The target is a carboxypeptidase-like regulatory domain-containing protein from Ekhidna sp.

Target sequence: MRILTVLAVLFIGSALNQTADAQLLPTKLRVTVIDGLGNFVEGATVSIYENEADYRASENAVSTMTTDKKGRVTFKDVKPVSYYIEATFDGKNNNGEGVMTSELSEGKINKVNTVIE

Starting nanobody, numbered sequentially along the chain: QVQLVESGGGLVQAGGSLKVSCAASGRTILTYYMAWFRQAPGKEREFVSGIDIEGDTEYADSVKGRFTISRDNTKNTVSLQMDSLKPEDTAVYYCAAARFFSDGISGAEQYDYWGQGTQVTVSS

A model of the two together, with the target as the first chain:
């Protein structure tokens, strides 16, 4: 039953291929850094941490990147968990609110912004 | 922390227009995904419109073409211009803000900060 197999592949394939595609798709976290005036900040150092203790100590970052011309970094292939975000530029940092993400959605580009002041 | 206060609600005749505004304090709105939600009596809160940190907008299908979301960075406000109003637009309108989204900007559970709401009543 090739039509039924195609429909079963679409339903099973949609579940299996979408599940397999979701399992194959990396989880990403894009961080945008802006200053207190609303300008994107190029050249900011952004580090992500899996727990509060490492974040507070600025130790054992999962990854560290520098923002591009649009104030962005994308951490590729991260875990679908919550992260703490540290951003610094020119003696300023993002201490305060918006430093911890929700649990990231697996296989998606998860977007967050932070403000350095 | 950001605090949100809505204003501009009121009573309006069907086919009329009304503008609601959301004043933010404590932080610049440029650092937040901003949205309007509404809730009619006995119904669940529903997404109306949102604007992301890059200025891109989204609208619920029921309001597309009639409502326009905008932000004013100088006044630190987000506004919703509502034209061609219908009785089914009657609701309490809430301003909401969030730092993080994984998929679209329409999910109410992802918004961390909420205003107290402003009543919009559209009479037939």
């Amino acid at each position: 039953m090739r039509i039924l197999t195609v429909l079963a592949v679409l339903f099973i394939g949609s579940a299996l291929n979408q599940t397999a595609d979701a399992q194959l798709l990396p989880t990403k976290l894009r961080v945008t850094v802006i200053d207190g005036l609303g300008n994107f900040v190029e050249g900011a150092t952004v580090s992500i941490y899996e727990n509060e203790a490492d974040y507070r100590a600025s130790e054992n970052a999962v990854s560290t990147m520098t923002t591009d011309k649009k104030g962005r970094v994308t951490f590729k292939d991260v875990k679908p968990v919550s992260y703490y975000i540290e951003a610094t530029f020119d003696g300023k940092n993002n201490n305060g609110e918006g430093v911890m993400t929700s649990e990231l959605s697996e296989g998606k580009i998860n977007k967050v912004n932070t403000v350095i002041e | 922390q950001v605090q949100l206060v809505e204003s501009g609600g009121g009573l309006v005749q069907a086919g009329g227009s009304l503008k609601v505004s959301c004043a933010a304090s404590g932080r610049t709105i440029l650092t937040y995904y901003m949205a309007w939600f509404r809730q009619a009596p006995g119904k669940e809160r529903e997404f109306v419109s949102g604007i992301d940190i890059e200025g891109d907008t989204e609208y619920a299908d029921s309001v597309k073409g009639r409502f326009t979301i905008s932000r004013d960075n100088t006044k630190n406000t987000v506004s919703l211009q509502m034209d061609s109003l219908k009785p089914e637009d009657t609701a309490v309108y809430y301003c909401a803000a969030a730092r993080f989204f994984s998929d679209g900007i329409s999910g109410a559970e992802q918004y961390d900060y909420w205003g107290q709401g402003t009543q919009v009543t559209v009479s037939s």

All structures and outcomes here come from computation, not experiment.

The first trial makes four replacements in the binder: Y33H, F100L, F101Y and S102T. Y33 grazes target K111 and V112, while F100 lies against target T101, S102, L104, N110 and V112. F101 pairs backbones with target K111, and binder S102 hydrogen-bonds to target S105. With these introduced, predicted affinity holds about steady, and the starting design remains the incumbent. L100 covers less of the patch, Y101 keeps the backbone bond, and T102 rests on target K108 and N110. Binder D103 switches its salt bridge from target K108 to K111, so gains and losses may cancel.

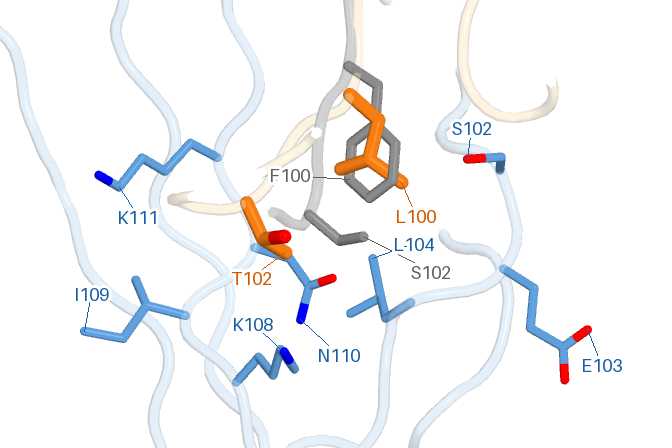
F100L and S102T beside target L104, K108 and N110, with old side chains gray, new ones orange and target residues blue. Here and below, any dashes link polar atoms that lie close in one sampled model; the text counts only contacts that most of the models share.

Next come Y32L and Y33S. Binder Y32 hydrogen-bonds to target E97, while Y33 only brushes the surface. The variant is predicted to be roughly neutral for binding and is set aside. L32 finds no steady partner, S33 skims target N113, and the pose shifts, costing binder R27 its salt bridge to target E97. Neither tyrosine seems essential.

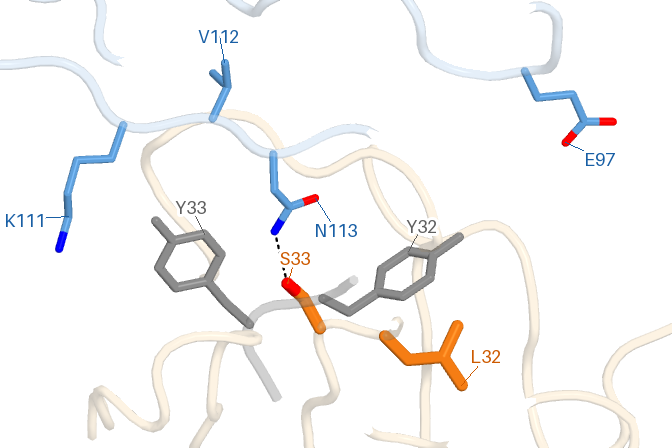
Y32L and Y33S with target E97, K111, V112 and N113.

The third trial combines R99P and F101D. Binder R99 forms a salt bridge with target E97, and F101 has its backbone bond to target K111. This mutant is expected to bind less avidly than the incumbent. No reliable pose emerges, so the cause is uncertain, but proline removes a positive charge and constrains CDR3, while aspartate puts a charge where an aromatic ring was.

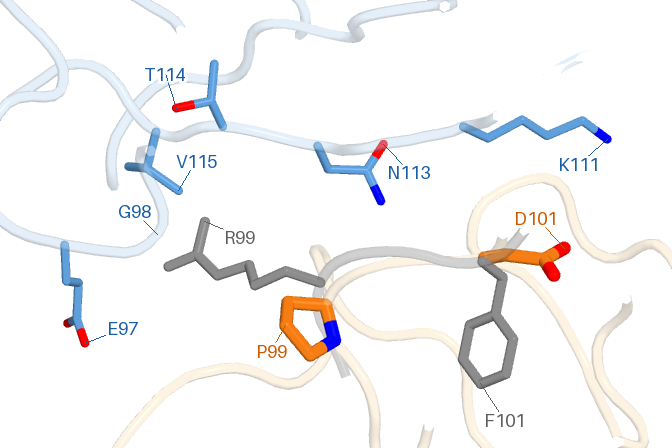
R99P and F101D with target E97, G98, K111 and N113.

The fourth trial brings I53V, R99G, F101I and G104P. I53 sits against target T32 and N113, R99 and F101 engage target E97 and K111, and G104 has no steady contact. The computed verdict is detrimental, and the incumbent stays. Again the binder cannot be placed with confidence. Both this variant and the previous one lose R99, which suggests its salt bridge matters here, though the new glycine and proline could also reshape the loop.

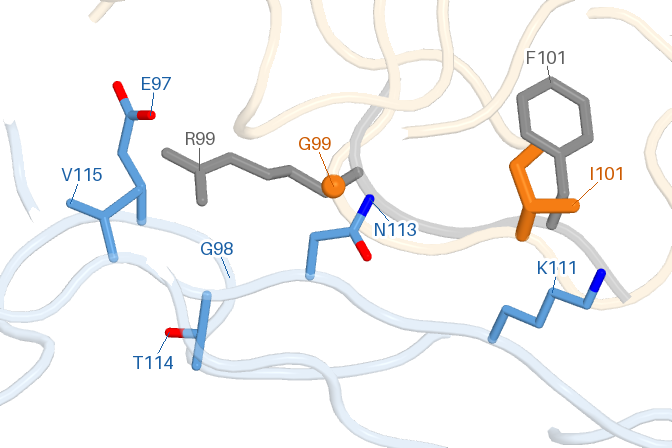
R99G and F101I with target E97, G98, K111 and N113.

Trial five pairs T31L with F101I. Binder T31 touches target I34 and V115 and makes a backbone hydrogen bond to N113, while F101 bonds to target K111. With this pair introduced, predicted affinity rises, and the variant becomes the incumbent. Both backbone bonds survive, and L31 still meets target V115, though no longer I34. Leucine may suit that nonpolar surface better, but the contacts do not explain the gain or tell us which replacement supplies it.

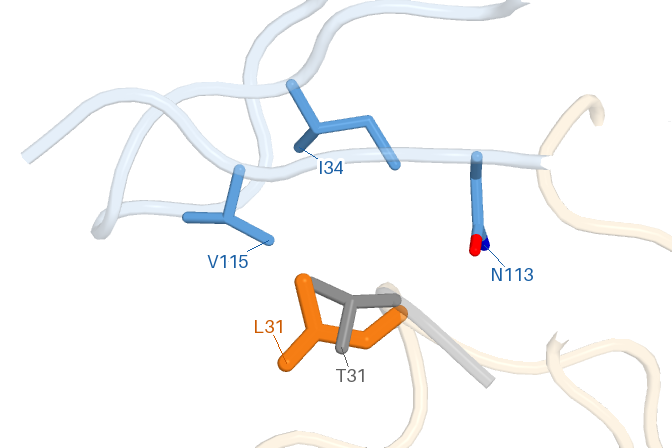
T31L with target I34, N113 and V115.

I101V then shortens the new isoleucine, whose contact is the backbone bond to target K111. The change is modelled as neutral for binding, so isoleucine stays. Valine keeps the bond and also leans on K111. A main-chain interaction probably cares little about one carbon between two β-branched side chains.

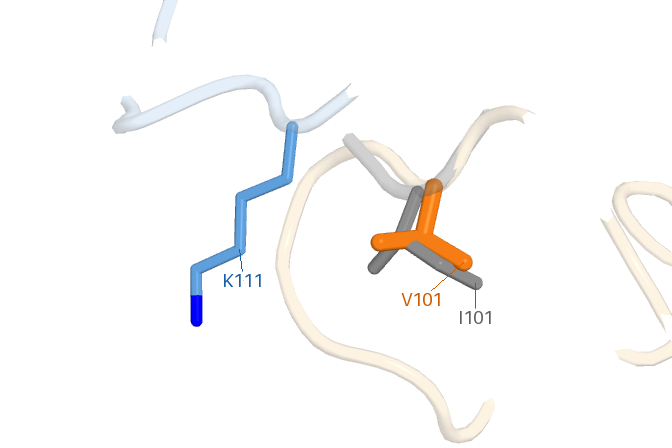
I101V with target K111.

Trial seven makes E54I and S102E. Binder E54 forms salt bridges with target R30 and R72 and rests on F40, and binder S102 hydrogen-bonds to target S105. The mutant is predicted to bind far less avidly than the incumbent. There is no trustworthy pose to inspect. Taking an acid away from two arginines is a plausible cost, but the larger, charged residue at 102 may contribute.

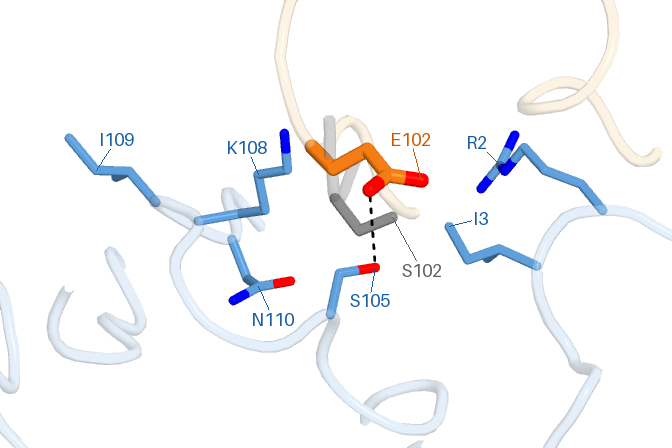
S102E with target S105, K108, I109 and N110.

Y33P, on its own, replaces a tyrosine that lightly touches target R30, K111, V112 and N113. The prediction is that it harms binding, and it is dropped. P33 just reaches target N113, and binder D103 loses its packing against target K108. Since histidine and serine are tolerated here in earlier combinations, I suspect proline's effect on the backbone more than the missing ring.

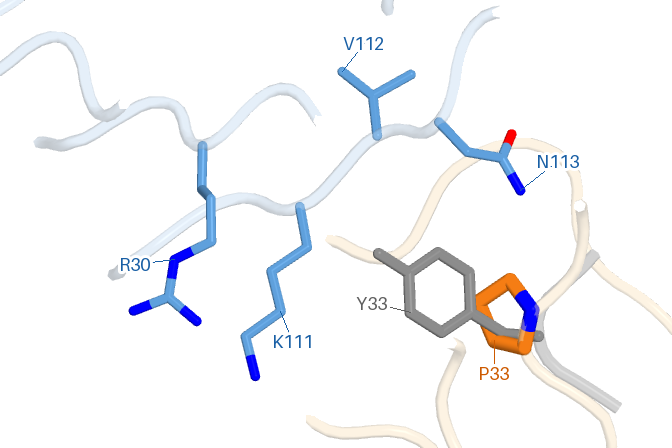
Y33P with target R30, K111, V112 and N113.

Trial nine introduces Y32N, E58D, F100L and G104D. In the incumbent, Y32 only grazes target N113, F100 covers the patch around target L104, and E58 and G104 have no steady partners. With these four in place, predicted affinity rises sharply, and all are carried forward. N32 settles against target K111 and N113, L100 holds target S102, L104 and N110, D104 brushes target K108, and D58 makes no steady contact. The pose shifts, bringing binder I29 onto target I34, G36 and V115, while binder R99 gives up its bonds to target E97 and N113. The reseating of CDR1 may be the benefit, but no single replacement can be credited.

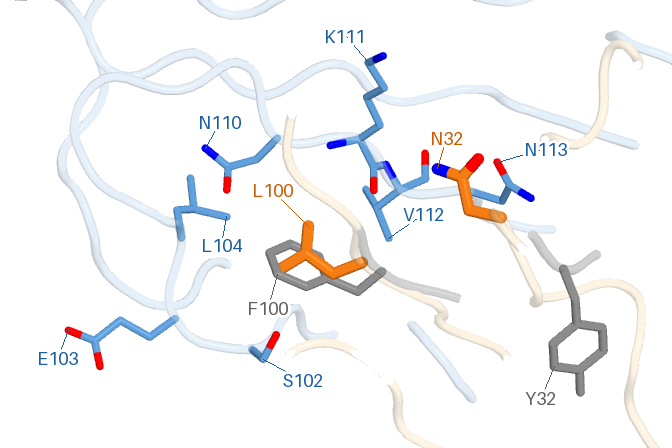
F100L and Y32N with target S102, L104, N110, K111 and N113.

I29L changes the residue now lying on target I34, G36 and V115. It is predicted to stabilize binding and gives a new incumbent. L29 contacts target G36, G38 and V115 and adds a backbone hydrogen bond to N113. Binder L30, N32 and I53 also gain packing, on target G98, V112 and N113 respectively. Leucine branches farther from the backbone than isoleucine, which may let CDR1 fit more closely against the target's glycine-containing loop.

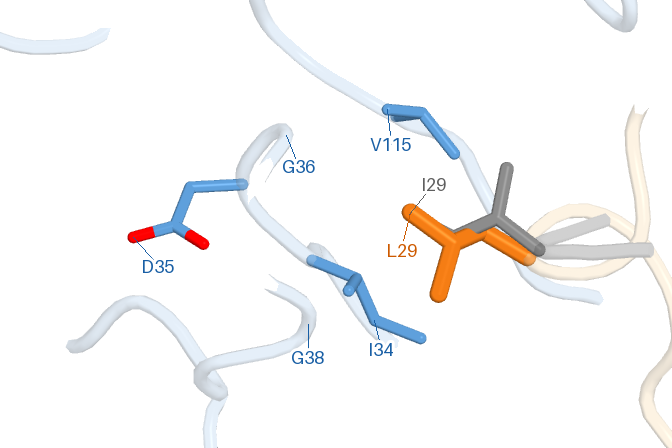
I29L with target I34, G36, G38 and V115.

Trial eleven combines R27L, L30Y, L100F and I101L. R27 lies against target E97, L30 against target E97, G98 and V115, and L100 on the target's L104 patch, while I101 pairs with target K111. The mutant is expected to bind much less avidly than the incumbent. It yields no dependable pose. Phenylalanine at 100 is accommodated in earlier designs, so crowding by Y30 or loss of R27 seems likelier, though neither is isolated here.

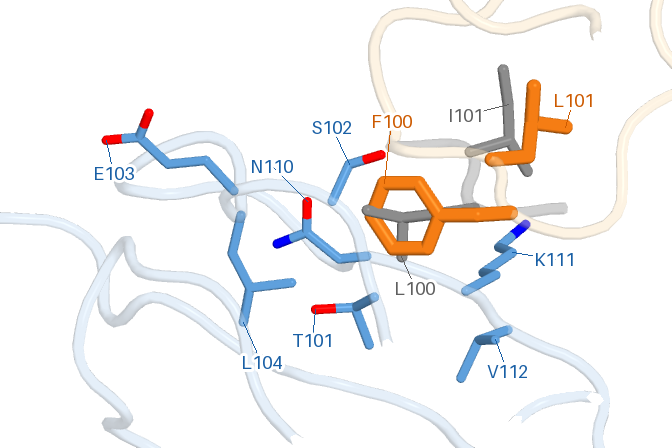
L100F and I101L with target S102, L104, N110 and K111.

Trial twelve makes R27I, I53H, E54L and R99T. R27 touches target E97, I53 meets target T32, F40 and N113, E54 contacts target F40 and pairs with R72, and R99 only skims the surface. The computed verdict is strongly detrimental. I27 has no steady contact, H53 meets target I34 and hydrogen-bonds to N113, L54 keeps target F40 without the salt bridge, and T99 remains marginal. Binder L29 loses target G36, G38 and its bond to N113. Lost charge pairing and a disturbed CDR1 could both matter.

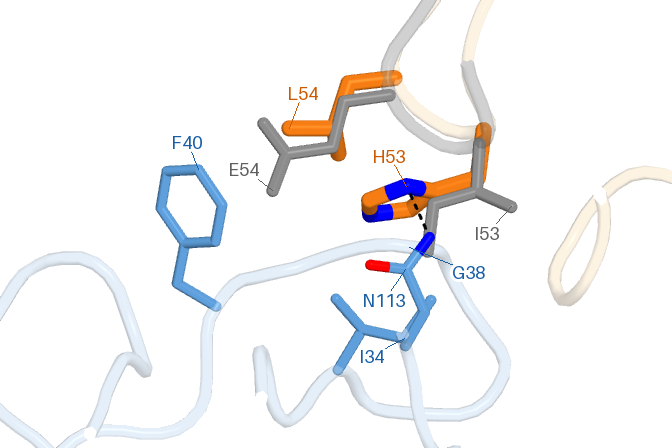
I53H and E54L with target I34, G38, F40 and N113, the old binder laid onto the new pose.

R27L now appears alone, replacing the arginine that rests on target E97. With it introduced, predicted affinity falls steeply. L27 finds no steady partner, the pose shifts, and binder L29 again loses target G36, G38 and the N113 bond, while L30 and L31 pick up other contacts. The long, positive arginine beside an acidic residue probably keeps CDR1 in register. Its loss could also account for much of the previous two results.

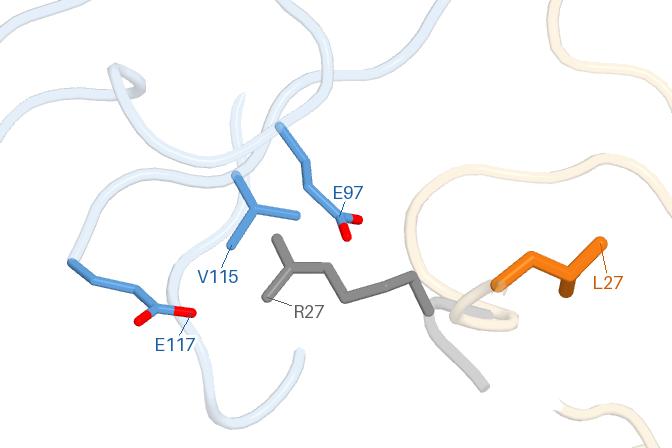
R27L with target E97, V115 and E117.

Trial fourteen brings L30Y, L100V, I101L and D103F. L30 sits on target E97, G98 and V115, L100 on the target's L104 patch, and I101 beside target K111. D103 pairs backbones with target I109 and forms a salt bridge with K111. The set is predicted to be strongly destabilizing for binding. Without a credible pose I can only infer why: F103 cannot keep the salt bridge, valine has less reach, and tyrosine may be too bulky at 30.

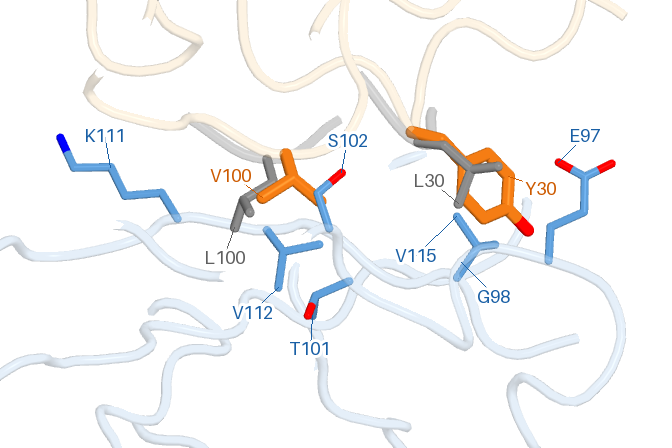
L100V and L30Y with target E97, G98, S102, V112 and V115.

Trial fifteen makes L30M, L31Q, I101L and Q110M. L30 occupies its site on target E97, G98 and V115, L31 and I101 make backbone bonds to target N113 and K111, and Q110 grazes target S105. This mutant is expected to bind far less avidly than the incumbent. M30 keeps target V115 and takes up a backbone bond to N113, Q31 makes only glancing contacts, L101 keeps its bond, and M110 has no steady partner. Binder R27 leaves target E97, and L29 leaves target G36 and V115, again suggesting a misplaced CDR1.

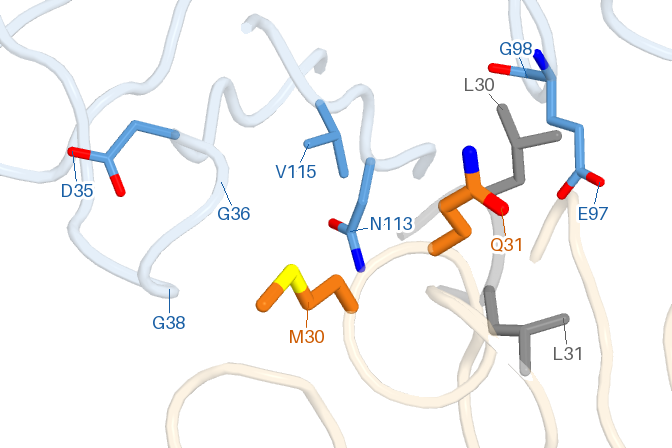
L30M and L31Q with target G36, E97, G98, N113 and V115, the old binder laid onto the new pose.

The best design is the one from trial ten, carrying I29L, T31L, Y32N, E58D, F100L, F101I and G104D. It is predicted to bind far better than the starting nanobody, with a confidently modelled interface.

Final sequence: QVQLVESGGGLVQAGGSLKVSCAASGRTLLLNYMAWFRQAPGKEREFVSGIDIEGDTDYADSVKGRFTISRDNTKNTVSLQMDSLKPEDTAVYYCAAARLISDDISGAEQYDYWGQGTQVTVSS

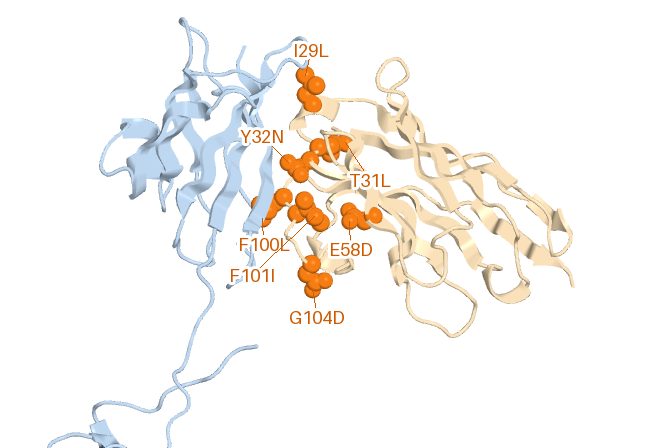
The final complex, with the target pale blue, the binder pale orange and side chains that differ from the start as orange spheres.

The predictions favor a binder that hydrogen-bonds along the target strand from I109 to N113, with CDR1 seated closely beside it. In CDR1 that means arginine at 27 against target E97 and leucine at 29 against target G36, G38 and V115, both supported by single replacements. Leucines at 30 and 31 and a small, polar asparagine at 32 complete the loop, though their evidence comes from combinations.

Elsewhere, the favored design has a hydrophobic residue at 53 near target F40, an acid at 54 facing target R72, leucine at 100 on target L104, and aspartate at 103 by target K111. Position 101 bonds through its backbone and accepts isoleucine or valine. The predictions argue against a hydrophobic replacement for R27 and against proline at 33. Less directly, they disfavor removing the acids at 54 and 103, or changing positions 30 and 31 in ways that pull L29 off its site.